# Design review: a nanobody against the antitoxin EndoAI

The site on this target asks a binder to handle greasy and polar chemistry within a small area. It is a mostly helical surface where tyrosine rings and small aliphatic side chains lie among aspartates, an asparagine and exposed backbone groups. A loop that covers the nonpolar parts risks cutting their polar neighbors off from water, so it has to offer those groups a partner or leave them room.

The target is a CopG family transcriptional regulator, the antitoxin EndoAI, from Bacillota, and the sequence here may be one domain of it. No experimental measurements enter this review: all structures and outcomes are computed predictions.

Target sequence: MVTLEQKLQQEVIGSCEIAEKEYGCNMTRFLETINRFGIVRTAQEIFRKGRTSDCFNKLVEARVLELTMEATIVKAQYAELFTDEEVNYCYDLLCEKGYY

Starting nanobody: QVQLVESGGGLVQAGGSLRLACIASGRTDSIKAMAWFRQAPGKEREFVAAIWLGDGRTYYGESVKGRFTISRDNAKNTVYLQMNRLKPEDTAVYFCAAKSLDIAIVRRPRTYQFWGQGTQVTVSS

The predicted pose of the binder on its target:
Amino acid sequence: MVTLEQKLQQEVIGSCEIAEKEYGCNMTRFLETINRFGIVRTAQEIFRKGRTSDCFNKLVEARVLELTMEATIVKAQYAELFTDEEVNYCYDLLCEKGYY
Amino acid sequence: QVQLVESGGGLVQAGGSLRLACIASGRTDSIKAMAWFRQAPGKEREFVAAIWLGDGRTYYGESVKGRFTISRDNAKNTVYLQMNRLKPEDTAVYFCAAKSLDIAIVRRPRTYQFWGQGTQVTVSS
Repeated sequence: MVTLEQKLQQEVIGSCEIAEKEYGCNMTRFLETINRFGIVRTAQEIFRKGRTSDCFNKLVEARVLELTMEATIVKAQYAELFTDEEVNYCYDLLCEKGYY
Repeated sequence: QVQLVESGGGLVQAGGSLRLACIASGRTDSIKAMAWFRQAPGKEREFVAAIWLGDGRTYYGESVKGRFTISRDNAKNTVYLQMNRLKPEDTAVYFCAAKSLDIAIVRRPRTYQFWGQGTQVTVSS
């Protein structure tokens, strides 16, 4: 019943909740966009604009990049939801920040 | 903690076939994917093929698509590369690689943590 897109969405939302509770992130607009358009369309718009997900830099500073949308998208189970170029964008960004 | 050993390389005439094998040992339960890369003298390492060991999804470089087939035998911790209709341009050292990280990217050498020593494939005209 749960689609692969829904699994990704649930994981990202869960990470956002941790980021709000533990690291003071404001994820309100990001979560509203996910609710309205779904995680895949939301992510693709962020990639198209060359941006990062909300609170990305604070999570870099806190050394908890595993909580970001970008770190979730690069996981193998979600590969069919994105193009290689979209996954590479996230991976390169994570490498720049020392996560990988 | 993972060792990879390639075999099956050699000299073959153009149009011929070879089958490479890569046997993994050590902490093989950590391996998520295995791949073949190749490198000709003076060139950068080129992606050839990859396979996810869990679900068997396969990926191919454009220059080998339709001619090469990657397959797995999880019980033997082995992946194979069947190379058909070989061309002189396929001449290279072929390297087996293994990935333990859960990263979707299969075509970039940097995403692979373990590498074999390579096996020479030479295709004569």

Residues are numbered sequentially along each chain, not by an antibody scheme. The starting binder works mainly through CDR3. Its L101 and I103 lie against target Y100, while its I103, I105, R108 and T111 gather around target Y91. Binder D102 and A104 hydrogen bond to the target backbone, and binder R107 and R108 form salt bridges with target D84 and D92, respectively. From CDR2, W52 rests on target A76.

A script chooses the mutations. Each variant is made from, and compared with, the best design so far, called the template. Mutations always refer to the binder.

## 1. A104V

Binder A104, in CDR3, makes a backbone-to-backbone hydrogen bond with target V74 and sets its methyl group against target A79. Enlarging it to valine is disfavored by the calculation.

The variant has no reliable pose, so its contacts cannot be read. A plausible reason is that the chains run close together here, and a branched side chain would hold their backbones apart. The starting design remains the template.

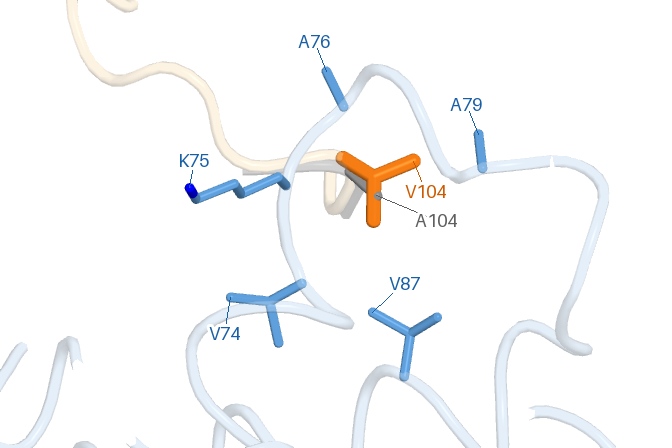
A104V beside target V74, K75, A76, A79 and V87, with the old side chain in gray, the new one in orange and target residues in blue. Only one of the repeated predictions is pictured each time, with dashes for its possible hydrogen bonds; the text follows the consensus of the predictions, so the two can differ.

## 2. D102N and I103A

Binder D102 lies against target K75 and hydrogen bonds to the backbone of target A76, while binder I103 touches target Y91 and Y100. This variant neutralizes the first to asparagine and trims the second to alanine. The calculation strongly disfavors the pair, and neither is kept.

No dependable placement emerges. Losing a negative charge beside a lysine could matter, as could removing hydrocarbon from the tyrosines, but this variant cannot separate the effects.

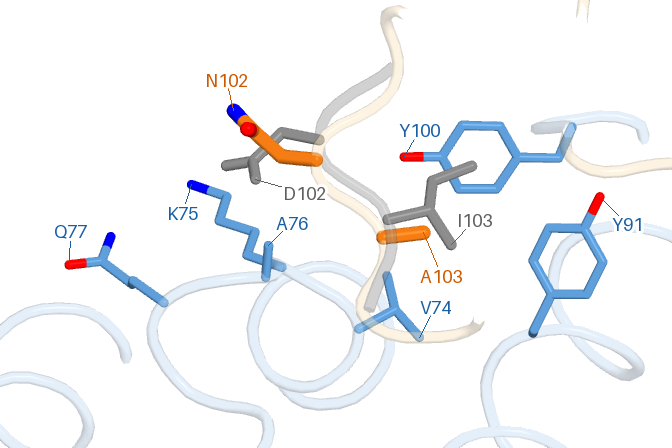
D102N and I103A, laid onto the earlier design's pose, near target V74, K75, A76, Y91 and Y100.

## 3. R107H

Binder R107, in CDR3, forms a salt bridge with target D84. Histidine in its place is disfavored by the calculation, so arginine stays.

The model cannot place this variant with confidence. Histidine is shorter than arginine and mostly uncharged at neutral pH, which probably makes it a poorer partner for the carboxylate.

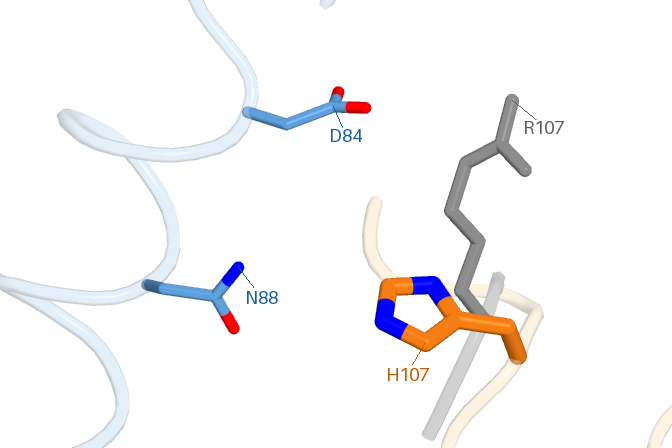
R107H with target D84 and N88.

## 4. R57L

Binder R57 sits in CDR2 and only grazes target A76 and A79. The calculation disfavors exchanging it for leucine, and the template is unchanged.

The resulting pose is uncertain, and the faint original contacts do not explain the loss. Having alanines nearby is evidently not enough reason to make a peripheral residue hydrophobic.

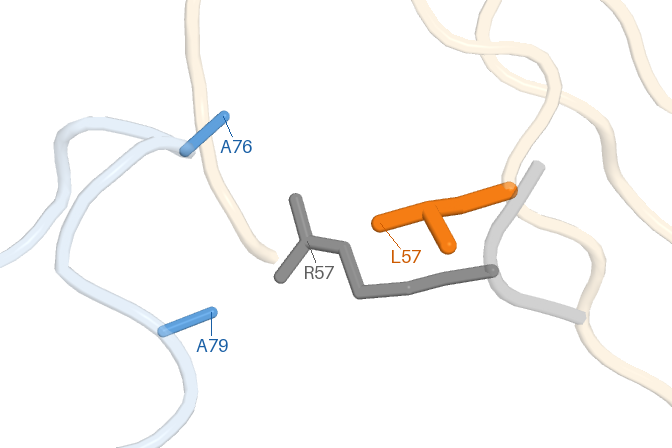
R57L near target A76 and A79.

## 5. A104G

Glycine removes the methyl group with which binder A104 touches target A79, next to its backbone hydrogen bond with target V74. This variant is favored by the calculation and becomes the template.

G104 keeps the hydrogen bond and gives up the contact with A79. Together with the valine result, this suggests that the position contributes through its main chain and has little room for a side chain. Glycine may allow a closer approach, or backbone angles that are awkward for other residues.

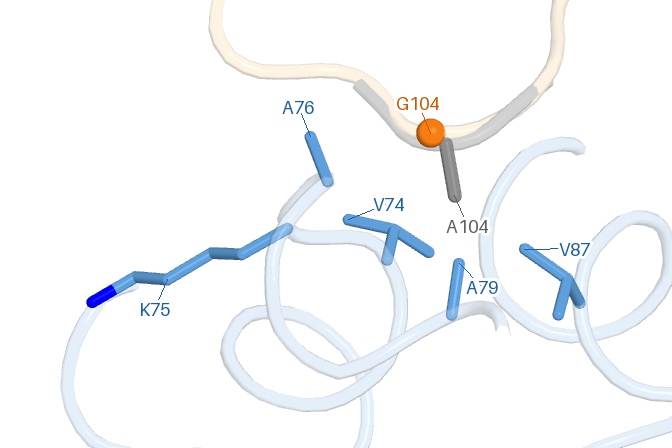
A104G with target V74, K75, A76, A79 and V87.

## 6. I105T

Binder I105, in CDR3, lies across target V87, N88 and Y91. Threonine keeps the branched shape but is smaller and carries a hydroxyl. The mutation is strongly disfavored by the calculation, and the template keeps isoleucine.

T105 still touches V87 and N88 and gains a hydrogen bond to N88, but it no longer reaches Y91. Binder R108 loses its own hydrogen bond to N88, and both it and binder R110 come away from Y91. In this template, the new polar contact apparently does not make up for the reduced cover on the tyrosine.

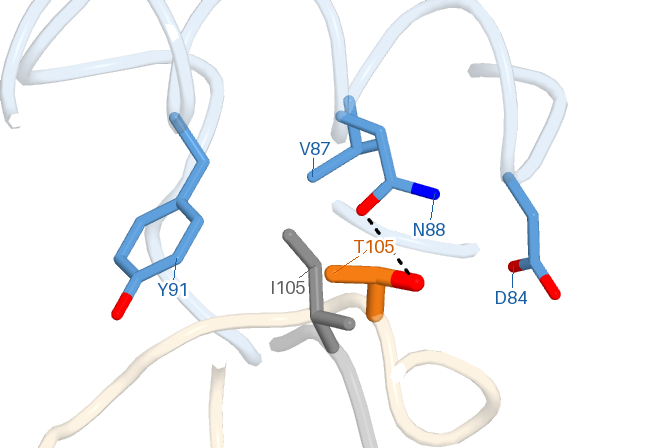
I105T among target D84, V87, N88 and Y91.

## 7. R110K

In the current template, binder R110 of CDR3 rests against target Y91 and C95 and hydrogen bonds to the backbone of target Y100. Lysine preserves its positive charge. The calculation disfavors the exchange, and it is dropped.

K110 only brushes Y91 and C95, and the hydrogen bond is gone. Charge alone therefore seems insufficient. Arginine's longer reach and flat guanidinium group probably offer packing and hydrogen bonding that lysine cannot reproduce.

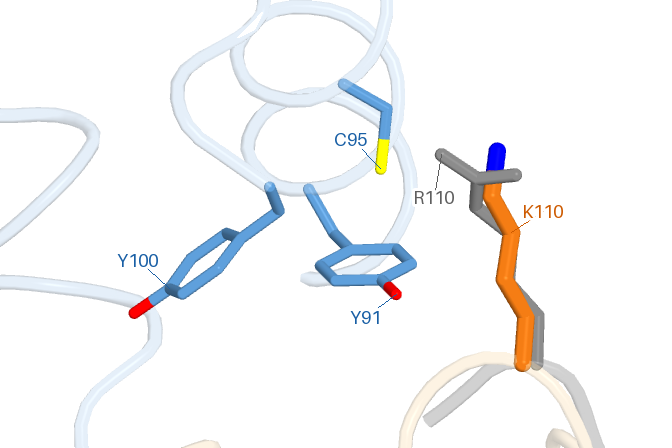
R110K beside target Y91, C95 and Y100.

## 8. G104F and I105Q

Binder G104 hydrogen bonds to the backbone of target V74, and binder I105 contacts target V87, N88 and Y91. They become phenylalanine and glutamine, respectively. Together the mutations are strongly disfavored by the calculation, leaving the template as it is.

There is no trustworthy pose to inspect. An aromatic ring at 104 would fit poorly if space is as tight as the earlier variants suggest, but the flexible, polar glutamine may also contribute.

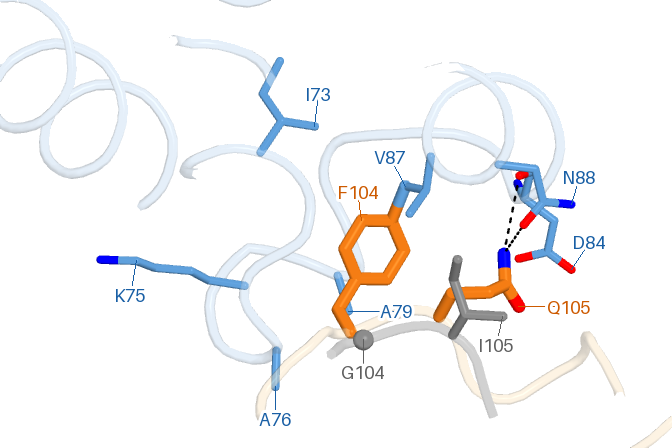
G104F and I105Q with target I73, K75, A76, A79, D84, V87 and N88.

## 9. D102G

Binder D102, which touches target K75 and hydrogen bonds to the backbone of target A76, loses its whole side chain here. The calculation strongly disfavors glycine, and aspartate is retained.

The variant finds no convincing position on the target. Both variants that replace D102 fare badly, which is consistent with a role for its carboxylate, although the earlier one also mutates I103. Another glycine so close to G104 could also leave the loop too flexible.

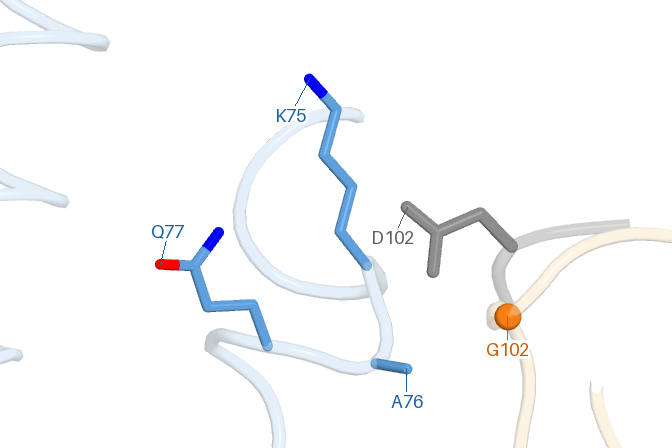
D102G, laid onto the earlier design's pose, near target K75, A76 and Q77.

## 10. L101F and I105T

Binder L101 leans on target Y100, and binder I105 spans target V87, N88 and Y91. This variant puts phenylalanine at the first position and threonine at the second. The combination is favored by the calculation, and both mutations enter the template.

F101 stays against Y100, now as one aromatic ring meeting another. T105 touches target D84, V87 and N88 and hydrogen bonds to N88. Elsewhere, binder I103 gains contact with target V74, and binder R110 gains a backbone hydrogen bond to Y91. As in variant 6, binder R108 loses its hydrogen bond to N88, and R108 and R110 stop packing against Y91.

Variant 6 differs from this one only at 101, so phenylalanine accounts for the turnaround when threonine is present. It may seat the loop in a way that suits T105. Its effect without threonine is not isolated here.

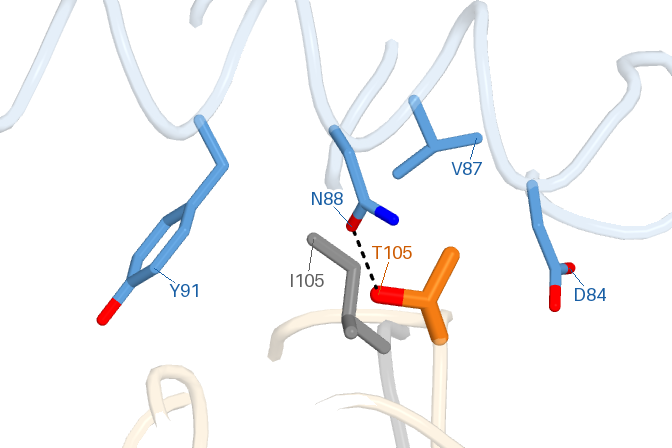
The I105T mutation of this variant, with target D84, V87, N88 and Y91.

## 11. I103L

Binder I103 now fits against target V74, Y91 and Y100. Leucine has the same atoms, with the branch one carbon farther from the backbone. The calculation strongly disfavors this isomer, so I103 remains.

No reliable pose is obtained. Since size and hydrophobicity hardly change, shape is the likely issue: isoleucine may match this nonpolar patch closely, or its branching may help set the loop's conformation. Either reading also fits variant 2, which carries alanine here.

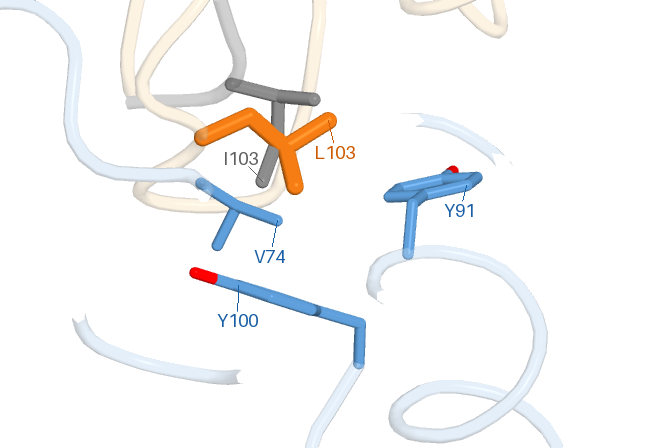
I103L among target V74, Y91 and Y100.

## 12. T111V

Binder T111, in CDR3, touches target Y91. Valine swaps its hydroxyl for a methyl group with little change in shape. The calculation favors this mutation, and V111 is carried forward.

V111 keeps the contact with Y91. Binder R110 now packs against target D92, while binder D102 loses its contact with target K75. A fully nonpolar side chain probably suits the tyrosine ring better, especially as the threonine shows no hydrogen bond to the target.

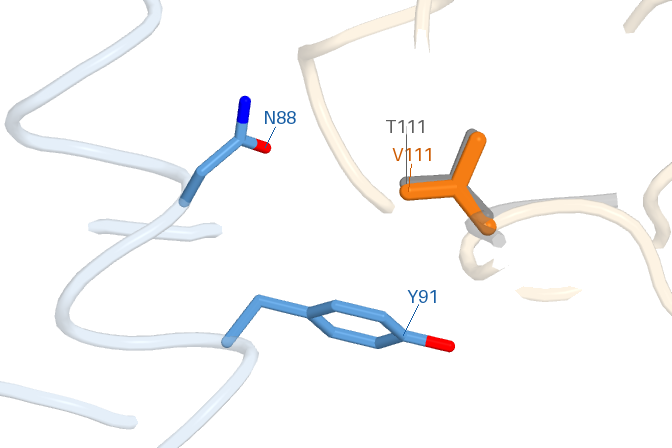
T111V beside target N88 and Y91.

## 13. T105I

Binder T105 contacts target D84, V87 and N88 and hydrogen bonds to N88. Restoring the original isoleucine is strongly disfavored by the calculation, and threonine stays.

I105 reaches target Y91 again, and binder R108 recovers its hydrogen bond to N88. However, position 105 loses its D84 contact and its hydrogen bond, and binder R110 loses both its packing and its salt bridge with target D92. The preference is the reverse of that in variant 6. With F101 and V111 present, the loop seems to adopt an arrangement that depends on threonine.

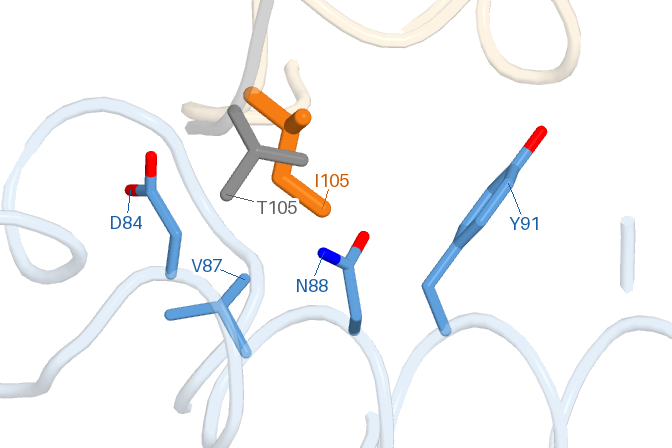
T105I with target D84, V87, N88 and Y91.

## 14. R107N

Binder R107, the salt-bridge partner of target D84, becomes a short, neutral asparagine. The variant is disfavored by the calculation and is set aside.

N107 still hydrogen bonds to D84, but the charge pairing is gone. As histidine also falls short, the simplest inference is that this position benefits from a long, positively charged side chain.

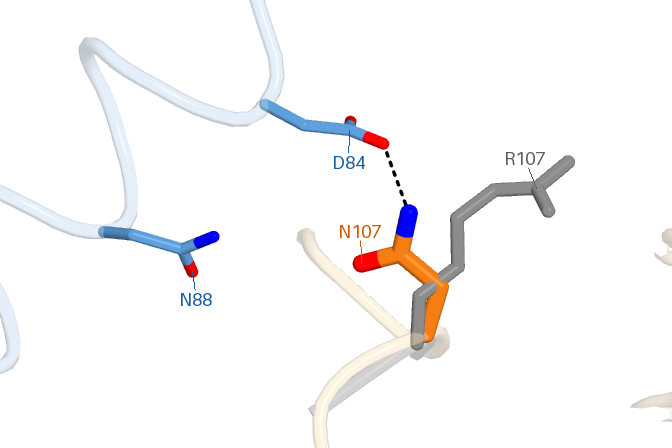
R107N near target D84 and N88.

## 15. T105G

Glycine strips away the side chain that binder T105 uses to touch target D84, V87 and N88 and to hydrogen bond with N88. The calculation strongly disfavors the removal, and the template stands.

G105 makes only glancing contact with target A79, D84 and V87, and binder R110 loses its backbone hydrogen bond to target Y91. Unlike its neighbor at 104, this position appears to need a side chain, both to fill space and to steady the rest of the loop.

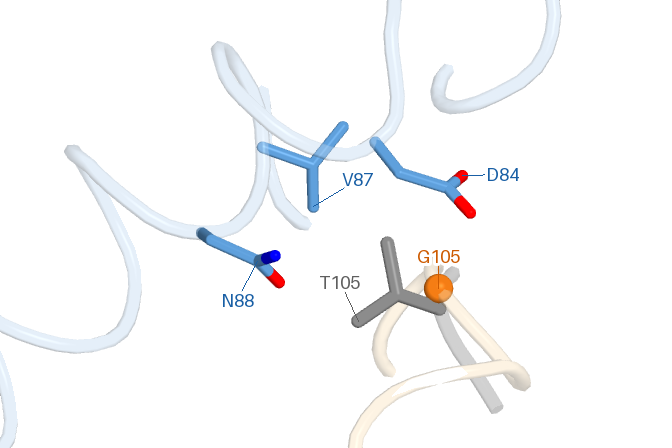
T105G beside target D84, V87 and N88.

## 16. R110I

Binder R110 now makes a backbone hydrogen bond to target Y91, lies against target D92 and C95, and forms a salt bridge with D92. Isoleucine here is disfavored by the calculation, so arginine is kept.

I110 preserves the backbone bond and packs against Y91, but the D92 and C95 contacts disappear. Binder R108 gains a hydrogen bond to target N88, while binder T105 stops packing against that residue. The added nonpolar contact apparently cannot replace arginine's combination of reach and charge.

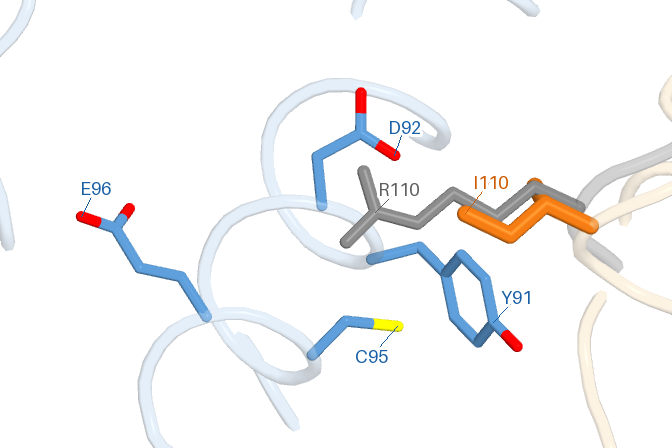
R110I with target Y91, D92, C95 and E96.

## 17. T105V

Binder T105 sits against target D84, V87 and N88, with a hydrogen bond to N88. Valine has nearly the same shape without the hydroxyl. This mutation is strongly disfavored by the calculation and is not adopted.

V105 touches the same residues but lacks the hydrogen bond. As with isoleucine, binder R108 bonds to N88 instead, and binder R110 loses its packing and salt bridge with target D92. This is the cleanest evidence that the hydroxyl matters in this template, perhaps because its bond to N88 helps organize the arginines. The same chemical swap is favored at 111, where the neighbor is an aromatic ring.

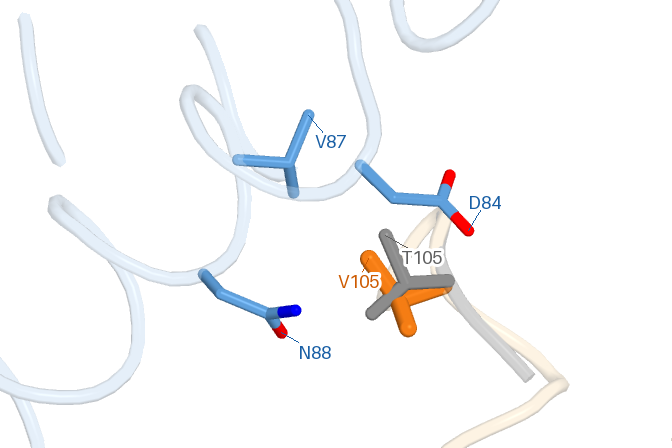
T105V near target D84, V87 and N88.

## 18. F101P and T105I

Binder F101 rests on target Y100, and binder T105 engages target D84, V87 and N88. They are replaced by proline and isoleucine, respectively. The calculation strongly disfavors this variant, and neither mutation is retained.

P101 has no lasting contact with the target, while I105 touches V87, N88 and Y91. Binder I103 leaves target V74, and binder R110 loses its backbone bond to Y91 and its packing against target D92. Binder R108 regains its hydrogen bond to N88. The contacts that I103 and R110 gain in variant 10 are thus undone. Because T105I is strongly disfavored alone, proline's share of the loss is unknown.

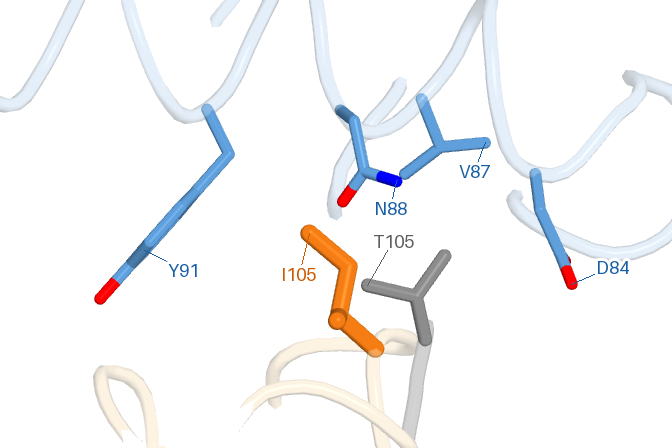
The T105I mutation of this variant, among target D84, V87, N88 and Y91.

## 19. W52T

Binder W52, in CDR2, lies against target A76. The much smaller threonine is neither favored nor disfavored to any clear degree by the calculation, and the template keeps tryptophan.

T52 makes no persistent contact with the target. The tryptophan's contact therefore seems to add little to predicted binding.

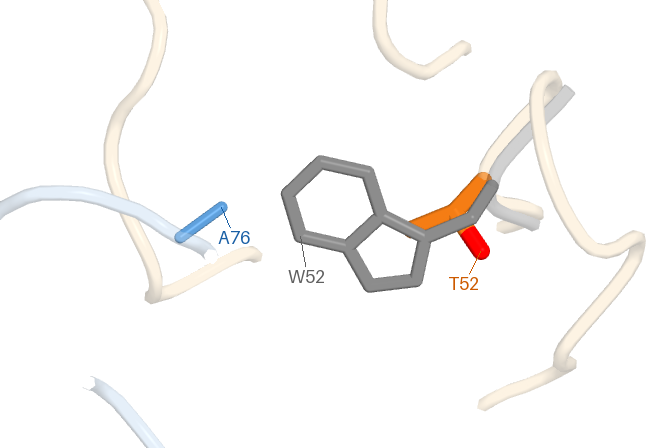
W52T near target A76.

## The best design and what the target wants

The best design overall is variant 12, which carries L101F, A104G, I105T and T111V. The calculation strongly favors it over the starting nanobody, although its predicted interface is only moderately confident.

Final sequence: QVQLVESGGGLVQAGGSLRLACIASGRTDSIKAMAWFRQAPGKEREFVAAIWLGDGRTYYGESVKGRFTISRDNAKNTVYLQMNRLKPEDTAVYFCAAKSFDIGTVRRPRVYQFWGQGTQVTVSS

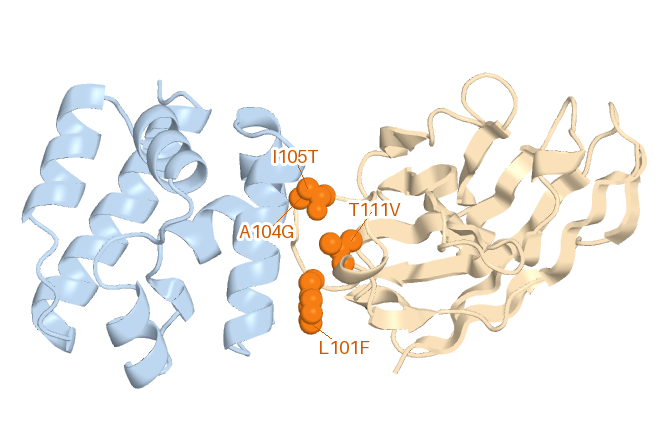
The whole final complex, with the target in pale blue, the binder in pale orange and the side chains that differ from the start as orange spheres.

The predictions favor an interface carried by CDR3, with closely fitted nonpolar side chains on the target's tyrosines. Binder F101 meets target Y100, binder I103 spans target V74, Y91 and Y100, and binder V111 rests on Y91. Along the exposed target backbone, they favor binder D102 bonded to A76 and a glycine at binder 104 bonded to V74.

On the polar part of the site, the predictions favor arginine at binder 107 for target D84 and at binder 110 for target D92 and C95. Binder R108 also pairs with D92, though no variant tests it. At binder 105 they favor threonine, which packs against target V87 and hydrogen bonds to target N88. That preference appears only alongside F101, so the two are best carried together.

The predictions argue against added bulk at binder 104, removal of the aspartate at 102, reshaping of I103, and shorter or neutral replacements for R107 and R110. Once F101 and V111 are in place, they also argue against losing the hydroxyl at 105. In CDR2, leucine at 57 is disfavored for reasons the contacts leave open, while position 52 accepts threonine with little computed effect.